Editing an antibody against a Streptomyces beta/gamma crystallin domain

The target was a killer toxin-like beta/gamma crystallin domain-containing protein from Streptomyces: MNLTRKLAAGAIAAGLTTVGVLAATPASATVVNSTCNLSSVVTVHYGSPTDHTYCYVWDGGPANEGWMNIQGSTRVCSNSYTGWVRGTSGTTYPFSRNWCTATQGETLNLIHFTGN

The starting binder was an antibody Fv: VH: EVQLLESGGGLVQPGGSLRLSCAASGFTFSDYHMSWVRQAPGKGLEWVSSIFKDSDFIYYADSVKGRFTISRDNSKNTLYLQMNSLRAEDTAVYYCARLAGYSEDDVGFIDVWGQGTTVTVSS VL: QAVLTQPASLSASPGASASLTCTLRSGLNVGYYWIYWYQQKPGSPPQYLLRYLSDSNKQQGSGVPSRFSGSKDASANAGILLISGLQSEDEADYYCMIYLKNAYVFGGGTKLTVL

A model of the two together, with the target as the first chain:
């Protein structure tokens, strides 16, 4: 499975806080931004009252982290991946297969994959 | 129907140990995260511990951390709570609890409770 | 300060309405939290009633009568459980709960008496 995508392209919520995507060099990154319509994907929800999403995939390679800057996050959901996202408070919010964890408005700065 | 049935409660002296079990039926146990919640006599509900479906994330209330160990055996549809160094304040009814949170629009919460098993810690 | 504060007791007449509050401590914004409500009758385990985030994001528990509903009062930083058309069987303890930093936190509970 080759899920090589840049960790790039900031998501800017219209009329809301600016959301950026931390970029890694494309040749070394195995955690990448993706579309959300996938059978293996992590979805971060953010914004209010309009729900916005940013989605991440991992190819199982040794580079299992991606930087993010998602303000006003509400939940992290996964269909198959396990791991966590980290808030600026240092709190980690787990994701696991077929589960969502509330992130309660925190700015998220890291995604970390542990299994797929 | 979904059932959670706790066992292993009883009378124990301070400093002692007990192991609680919760037998699950009527649902695919390995698809659900689980928790223990306790209620001291005449008191409110207190969350004790949670464990994810693959045992990869485990969380404890500060009041029990280092003394209690949550675990599960998905092949036996059973949740466990090993309680060591028991204190009088651990006296409570202990409930097994299932965590729901399957949909993309939903976050985890307690949706099913067992009948409870009573733990009494007294000298 | 407790994370969630509920009044210890509340009384109301049959057929009336009861409004049960669950106030979050300062520093938490009720707008970001799902508020979960549980009913417990004497000698029984708690039962899930409903959850409320917003009017567009709420869910009634299976078999829970429609006279139970959730809302929020943002100015009071509180979740609200409304029970209309009170019946004698609604006499119970009611707990609110939130998910906070990988823990589940309950309020102290409100004993509802139907006189």
């Amino acid at each position: 499975m080759n899920l090589t995508r840049k960790l790039a392209a900031g998501a800017i919520a219209a009329g809301l806080t600016t959301v950026g995507v931390l970029a890694a060099t494309p040749a070394s990154a195995t955690v990448v931004n993706s579309t959300c319509n996938l059978s293996s994907v992590v979805t971060v929800h953010y914004g209010s009252p309009t729900d916005h999403t940013y989605c991440y995939v991992w190819d199982g390679g040794p580079a299992n982290e991606g930087w993010m800057n998602i303000q006003g996050s509400t939940r992290v959901c996964s269909n198959s991946y396990t791991g966590w996202v980290r808030g600026t408070s240092g709190t980690t919010y787990p994701f696991s297969r077929n589960w969502c964890t509330a992130t309660q408005g925190e700015t998220l700065n890291l995604i970390h994959f542990t299994g797929n | 129907e979904v059932q959670l049935l706790e066992s292993g409660g009883g009378l124990v002296q301070p400093g002692g140990s007990l192991r609680l079990s919760c037998a699950a039926s009527g649902f695919t146990f390995s698809d659900y995260h689980m928790s223990w919640v306790r209620q001291a006599p005449g008191k409110g509900l207190e969350w004790v511990s949670s464990i994810f479906k693959d045992s990869d994330f485990i969380y404890y209330a500060d009041s029990v951390k280092g003394r209690f160990t949550i675990s599960r055996d998905n092949s036996k549809n059973t949740l466990y709570l090993q309680m060591n160094s028991l204190r009088a304040e651990d006296t409570a009814v202990y409930y097994c609890a299932r965590l729901a949170g399957y949909s993309e629009d939903d976050v985890g919460f307690i949706d099913v409770w067992g009948q409870g098993t009573t733990v009494t810690v007294s000298s | 300060q407790a994370v969630l504060t509920q009044p210890a007791s509340l009384s109301a007449s049959p057929g009336a309405s009861a409004s049960l509050t669950c106030t979050l401590r300062s520093g938490l914004n009720v707008g970001y939290y799902w508020i979960y409500w549980y009913q417990q009758k004497p000698g029984s385990p708690p039962q899930y009633l409903l959850r409320y985030l917003s009017d567009s994001n709420k869910q009634q528990g299976s078999g829970v009568p429609s006279r139970f509903s959730g809302s929020k009062d943002a100015s009071a930083n509180a979740g609200i459980l409304l029970i209309s058309g009170l019946q004698s069987e609604d006499e119970a303890d009611y707990y609110c709960m939130i998910y906070l930093k990988n823990a589940y936190v309950f309020g102290g509970g409100t004993k509802l008496t139907v006189l």

Binder residues carry H: or L: for the heavy or light chain, target residues have no prefix, and numbering is sequential along each chain. Every structure and outcome here came from prediction rather than measurement.

The site offered nonpolar surfaces at Pro94, Trp99 and Ala102, and positive charges at Arg75 and Arg97. The first two heavy-chain loops gathered around Pro94, Ser96, Arg97 and Trp99, while CDR-H3 met Arg75 and the backbone of Cys100. The light chain reached Thr91, Thr92, Thr101, Ala102, Gln104 and Gly105. Each round edited the best design so far, called the working design.

Round 1 tried H:p.Asp54Asn/L:p.Tyr99Phe. The aspartate had formed a salt bridge with Arg97, and the tyrosine had rested on Thr101 and Ala102, its backbone hydrogen-bonded to Gln104. Predicted binding was greatly reduced, and the pair was dropped. No reliable complex emerged, so the cost may have come from losing the charge, the hydroxyl or both.

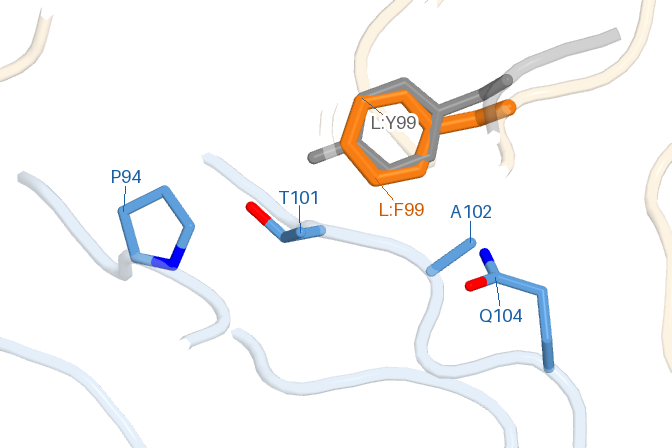
L:p.Tyr99Phe, with the old side chain gray, the new one orange and target residues Pro94, Thr101, Ala102 and Gln104 blue. Only one of the repeated predictions is pictured each time, with dashes for its possible hydrogen bonds; the text follows the consensus of the predictions, so the two can differ.

Round 2 introduced H:p.Asp106Leu/L:p.Leu100Thr, replacing residues that only grazed Cys100 and Gln104, respectively. The variant ranked far lower and was discarded. Its placement was uncertain, and such faint starting contacts did not explain the loss.

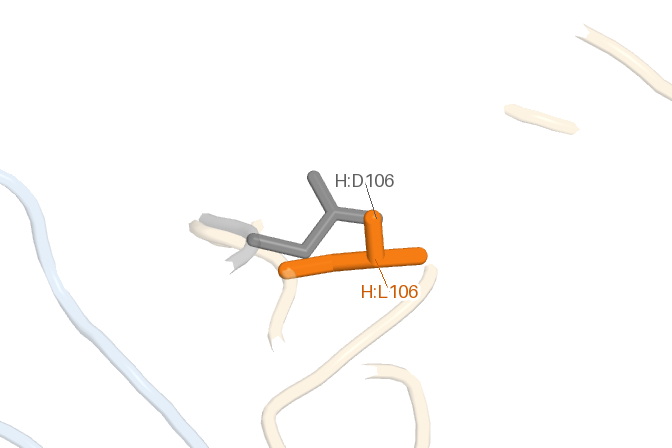
H:p.Asp106Leu, with no target residue near enough to be drawn.

Round 3 made H:p.His33Trp in CDR-H1, where histidine hydrogen-bonded to Ser96 and lay against Trp99. Predicted binding was weaker, so histidine stayed. Tryptophan still met Trp99 but lacked the Ser96 bond. The H:Asp54 salt bridge also disappeared, as did the contacts of H:Phe52 with Trp99 and H:Phe57 with Gly83, suggesting that the larger ring displaced neighboring CDR-H2.

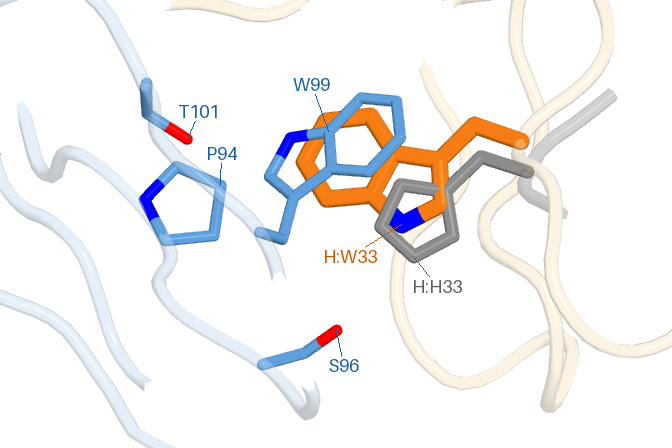
H:p.His33Trp beside target Pro94, Ser96, Trp99 and Thr101.

Round 4 combined H:p.Asp105Tyr/L:p.Tyr32His. The CDR-H3 aspartate had a salt bridge to Arg75, and the CDR-L1 tyrosine covered Gln104 and Gly105. The pair was predicted to destabilize the complex and was set aside. L:His32 preserved both contacts, whereas H:Tyr105 scarcely reached Arg75. Depriving that arginine of a polar partner was a plausible cause, though neither edit was tested alone.

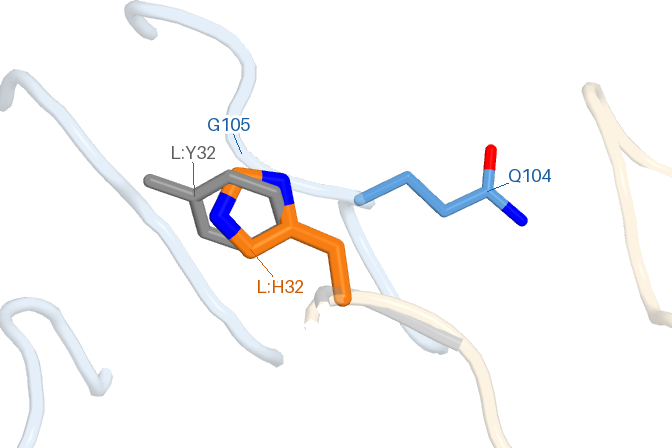
L:p.Tyr32His beside target Gln104 and Gly105.

Round 5 tested L:p.Asn102Gly in CDR-L3, where asparagine hydrogen-bonded to the Thr92 backbone. This design was predicted to bind worse and was not kept. Glycine made no lasting target contact; removing the amide probably cost an anchor and may have loosened the loop.

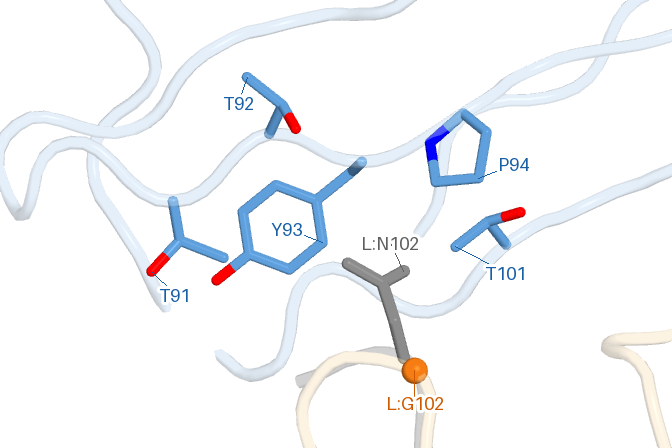
L:p.Asn102Gly with target Thr91, Thr92, Tyr93 and Pro94.

Round 6 returned to the histidine touching Ser96 and Trp99 with H:p.His33Asp. Predicted binding was much weaker, and histidine again remained. The variant had no dependable bound structure, but a carboxylate would probably be costly to bury against Trp99. Together with round 3, this suggested that histidine offered a useful balance of size and polarity.

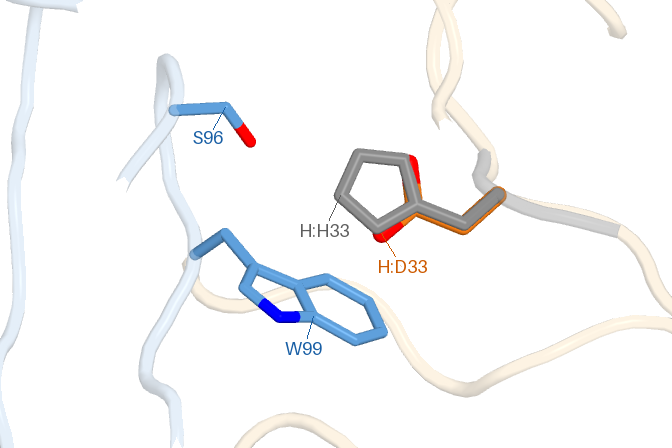
H:p.His33Asp laid onto the earlier design's pose, with target Ser96 and Trp99.

Round 7 applied L:p.Asn102Met to the asparagine bonded to Thr92. It ranked far lower, leaving the starting sequence as the working design. The new contacts could not be assigned with confidence. Methionine, like glycine, lacks an amide, so both results pointed to a need for that polar group.

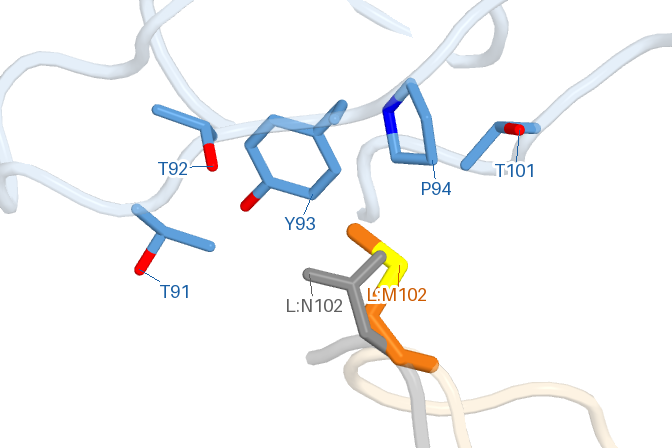
L:p.Asn102Met with target Thr91, Thr92, Tyr93 and Pro94.

Round 8 tried H:p.Lys53Arg/H:p.Asp105Asn. The CDR-H2 lysine had leaned on Arg97 and hydrogen-bonded to its backbone despite their like charges, while the aspartate paired with Arg75. Predicted binding was improved, and both edits entered the working design. H:Arg53 kept the lysine's contacts, and H:Asn105 exchanged the salt bridge for a hydrogen bond. Elsewhere, H:Phe57 gained Thr82 and H:Tyr102 gained Trp99. Extra packing with the polar partners preserved may have helped, but the credit could not be divided between the edits.

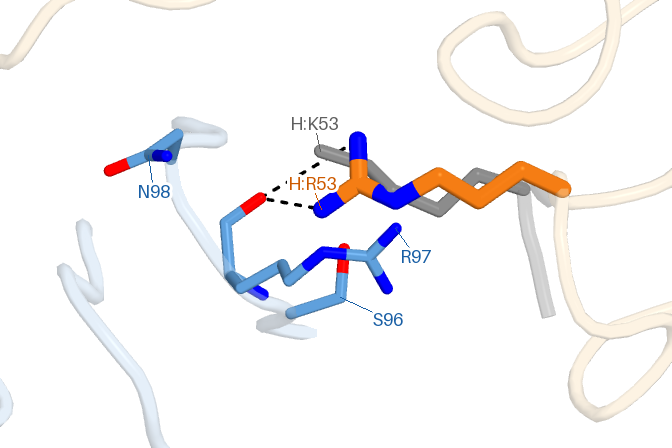
H:p.Lys53Arg beside target Ser96, Arg97 and Asn98.

Round 9 made H:p.Leu99Ile/L:p.Leu100His, at leucines that by then only brushed Trp99 and Gln104, respectively. The pair was predicted to stabilize the complex and was carried forward. H:Ile99 settled against Trp99, while L:His100 stayed marginal. L:Tyr32 picked up Gly72, although H:Phe57 left Trp84 and H:Tyr102 left Asn98 and Trp99. Isoleucine, branched nearer the backbone, may have fitted the indole better, but its effect was not isolated.

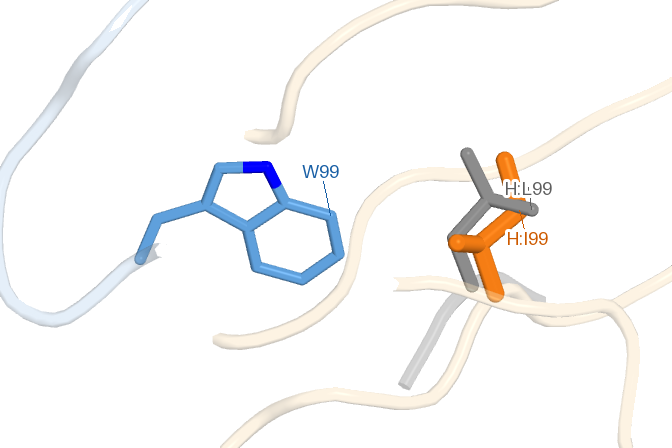
H:p.Leu99Ile beside target Trp99.

Round 10 introduced L:p.Tyr99Val in CDR-L3, where tyrosine lay on Thr101 and bonded through its backbone to Gln104. Predicted binding was stronger, and valine joined the working design. It sat against Ala102, and contacts shifted widely. H:Arg53 gained a hydrogen bond to Ser96, and Ser48 acquired a backbone bond from L:Gly31 and packing from L:Tyr32. Contacts were lost between H:Phe57 and Thr82, H:Tyr59 and Pro94, and L:Tyr32 and Thr74. The smaller side chain probably let the antibody reseat itself.

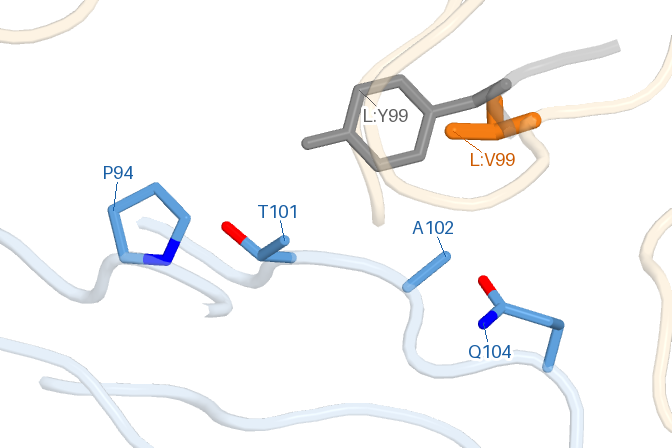
L:p.Tyr99Val with target Pro94, Thr101, Ala102 and Gln104.

Round 11 combined H:p.Asn105Gly/L:p.Ser54Asp. The asparagine now just skimmed Arg75, and the CDR-L2 serine touched Pro49. Predicted binding was reduced, so neither edit was retained. The H:Gly105 backbone bonded to Arg75 and L:Asp54 still met Pro49, but L:Tyr32 lost Ser48. A more flexible CDR-H3, or a charge beside the nonpolar proline, could have been responsible.

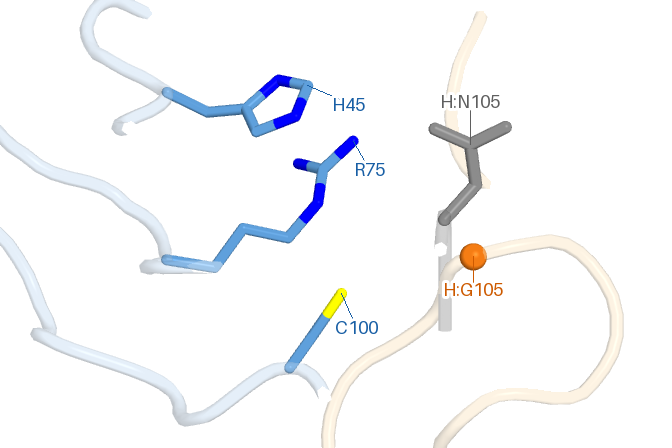
H:p.Asn105Gly with target His45, Arg75 and Cys100.

Round 12 tested H:p.His33Val/H:p.Arg53Glu. The histidine rested on Trp99, while the arginine bonded to Ser96 and the Arg97 backbone and lay along Arg97. The variant ranked lower and was dropped. Valine kept the Trp99 contact and H:Tyr59 regained Pro94, but glutamate held only Ser96. Although opposite in charge to Arg97, it formed no salt bridge. Reach and hydrogen-bond donation may have mattered more than charge here, though valine could also have contributed.

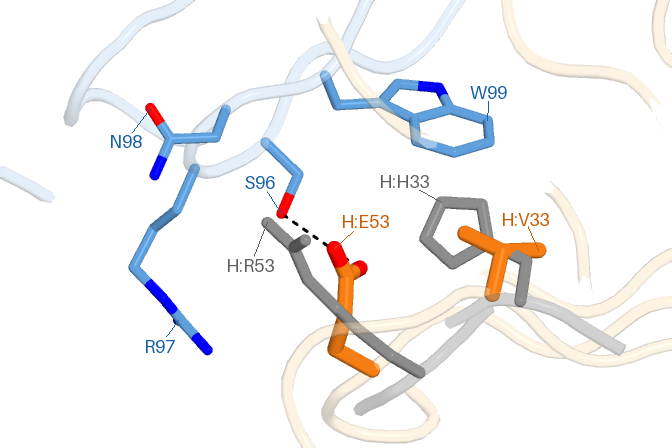
H:p.His33Val/H:p.Arg53Glu with target Ser96, Arg97, Asn98 and Trp99.

Round 13 made H:p.Tyr102Phe/L:p.Tyr33Asn, at tyrosines then contacting Trp99 and Gln104, respectively. The result was predicted to bind worse, and both tyrosines stayed. Phenylalanine touched Asn98 and Trp99, and asparagine still reached Gln104, but L:Tyr32 traded Gln104 for Gly47. Thinner aromatic cover over Gln104 was one possible explanation.

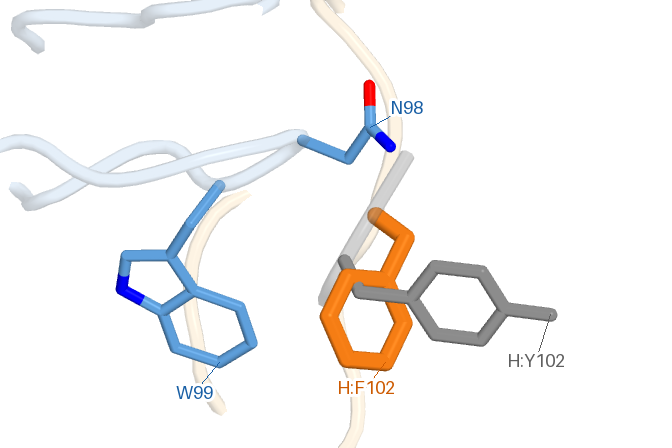
H:p.Tyr102Phe beside target Asn98 and Trp99.

Round 14 tried L:p.Tyr33Asn/L:p.His100Ser, where the tyrosine pressed on Gln104 and the histidine hardly met it. Predicted binding was weaker, and the working design stood. Both replacements kept similar contacts, while L:Tyr32 gained Gly47 and the L:Val99 backbone bonded to Gln104. These gains did not explain the decline. Sharing L:p.Tyr33Asn with round 13 cast suspicion on that edit without isolating it.

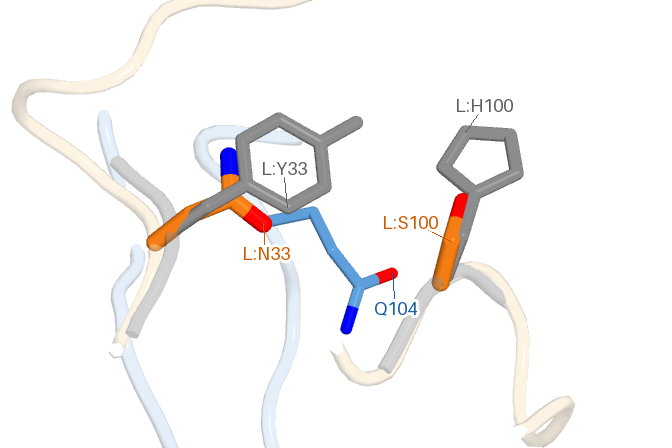
L:p.Tyr33Asn/L:p.His100Ser beside target Gln104.

The best design overall came from round 10 and carried H:p.Lys53Arg/H:p.Leu99Ile/H:p.Asp105Asn/L:p.Tyr99Val/L:p.Leu100His. It ranked far higher than the start and had a confidently predicted interface.

Its sequence was: VH: EVQLLESGGGLVQPGGSLRLSCAASGFTFSDYHMSWVRQAPGKGLEWVSSIFRDSDFIYYADSVKGRFTISRDNSKNTLYLQMNSLRAEDTAVYYCARIAGYSENDVGFIDVWGQGTTVTVSS VL: QAVLTQPASLSASPGASASLTCTLRSGLNVGYYWIYWYQQKPGSPPQYLLRYLSDSNKQQGSGVPSRFSGSKDASANAGILLISGLQSEDEADYYCMIVHKNAYVFGGGTKLTVL

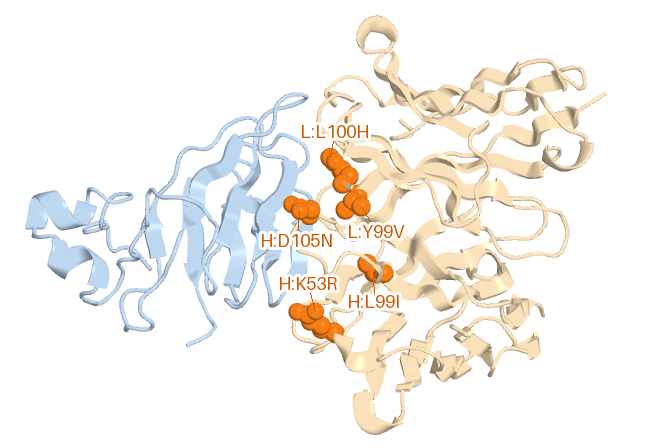
The whole final complex, with the target pale blue, the binder pale orange and side chains that differ from the start as orange spheres.

Against this target, the predictions favored nonpolar and aromatic cover: H:His33, H:Ile99 and H:Tyr102 around Trp99, H:Phe52 and H:Phe57 on Pro94, L:Trp34 on Thr74 and Arg75, and L:Tyr32 and L:Tyr33 over Gln104. Near Ala102 they favored compact hydrophobic side chains, H:Val107 and L:Val99, the latter being the only gain traced to a single edit. The preferred polar anchors addressed the target's backbone: a long donor at H:53 for Arg97, an amide at L:102 for Thr92, and the H:Gly108 main chain for Cys100.

The predictions disfavored a bulky or acidic residue at H:33, and glycine or methionine at L:102. With less certainty, because the edits came in pairs, they favored a small polar side chain at H:105 and argued against glutamate at H:53, aspartate at L:54, removing the ring at L:33, or replacing H:Asp54 or H:Asp106.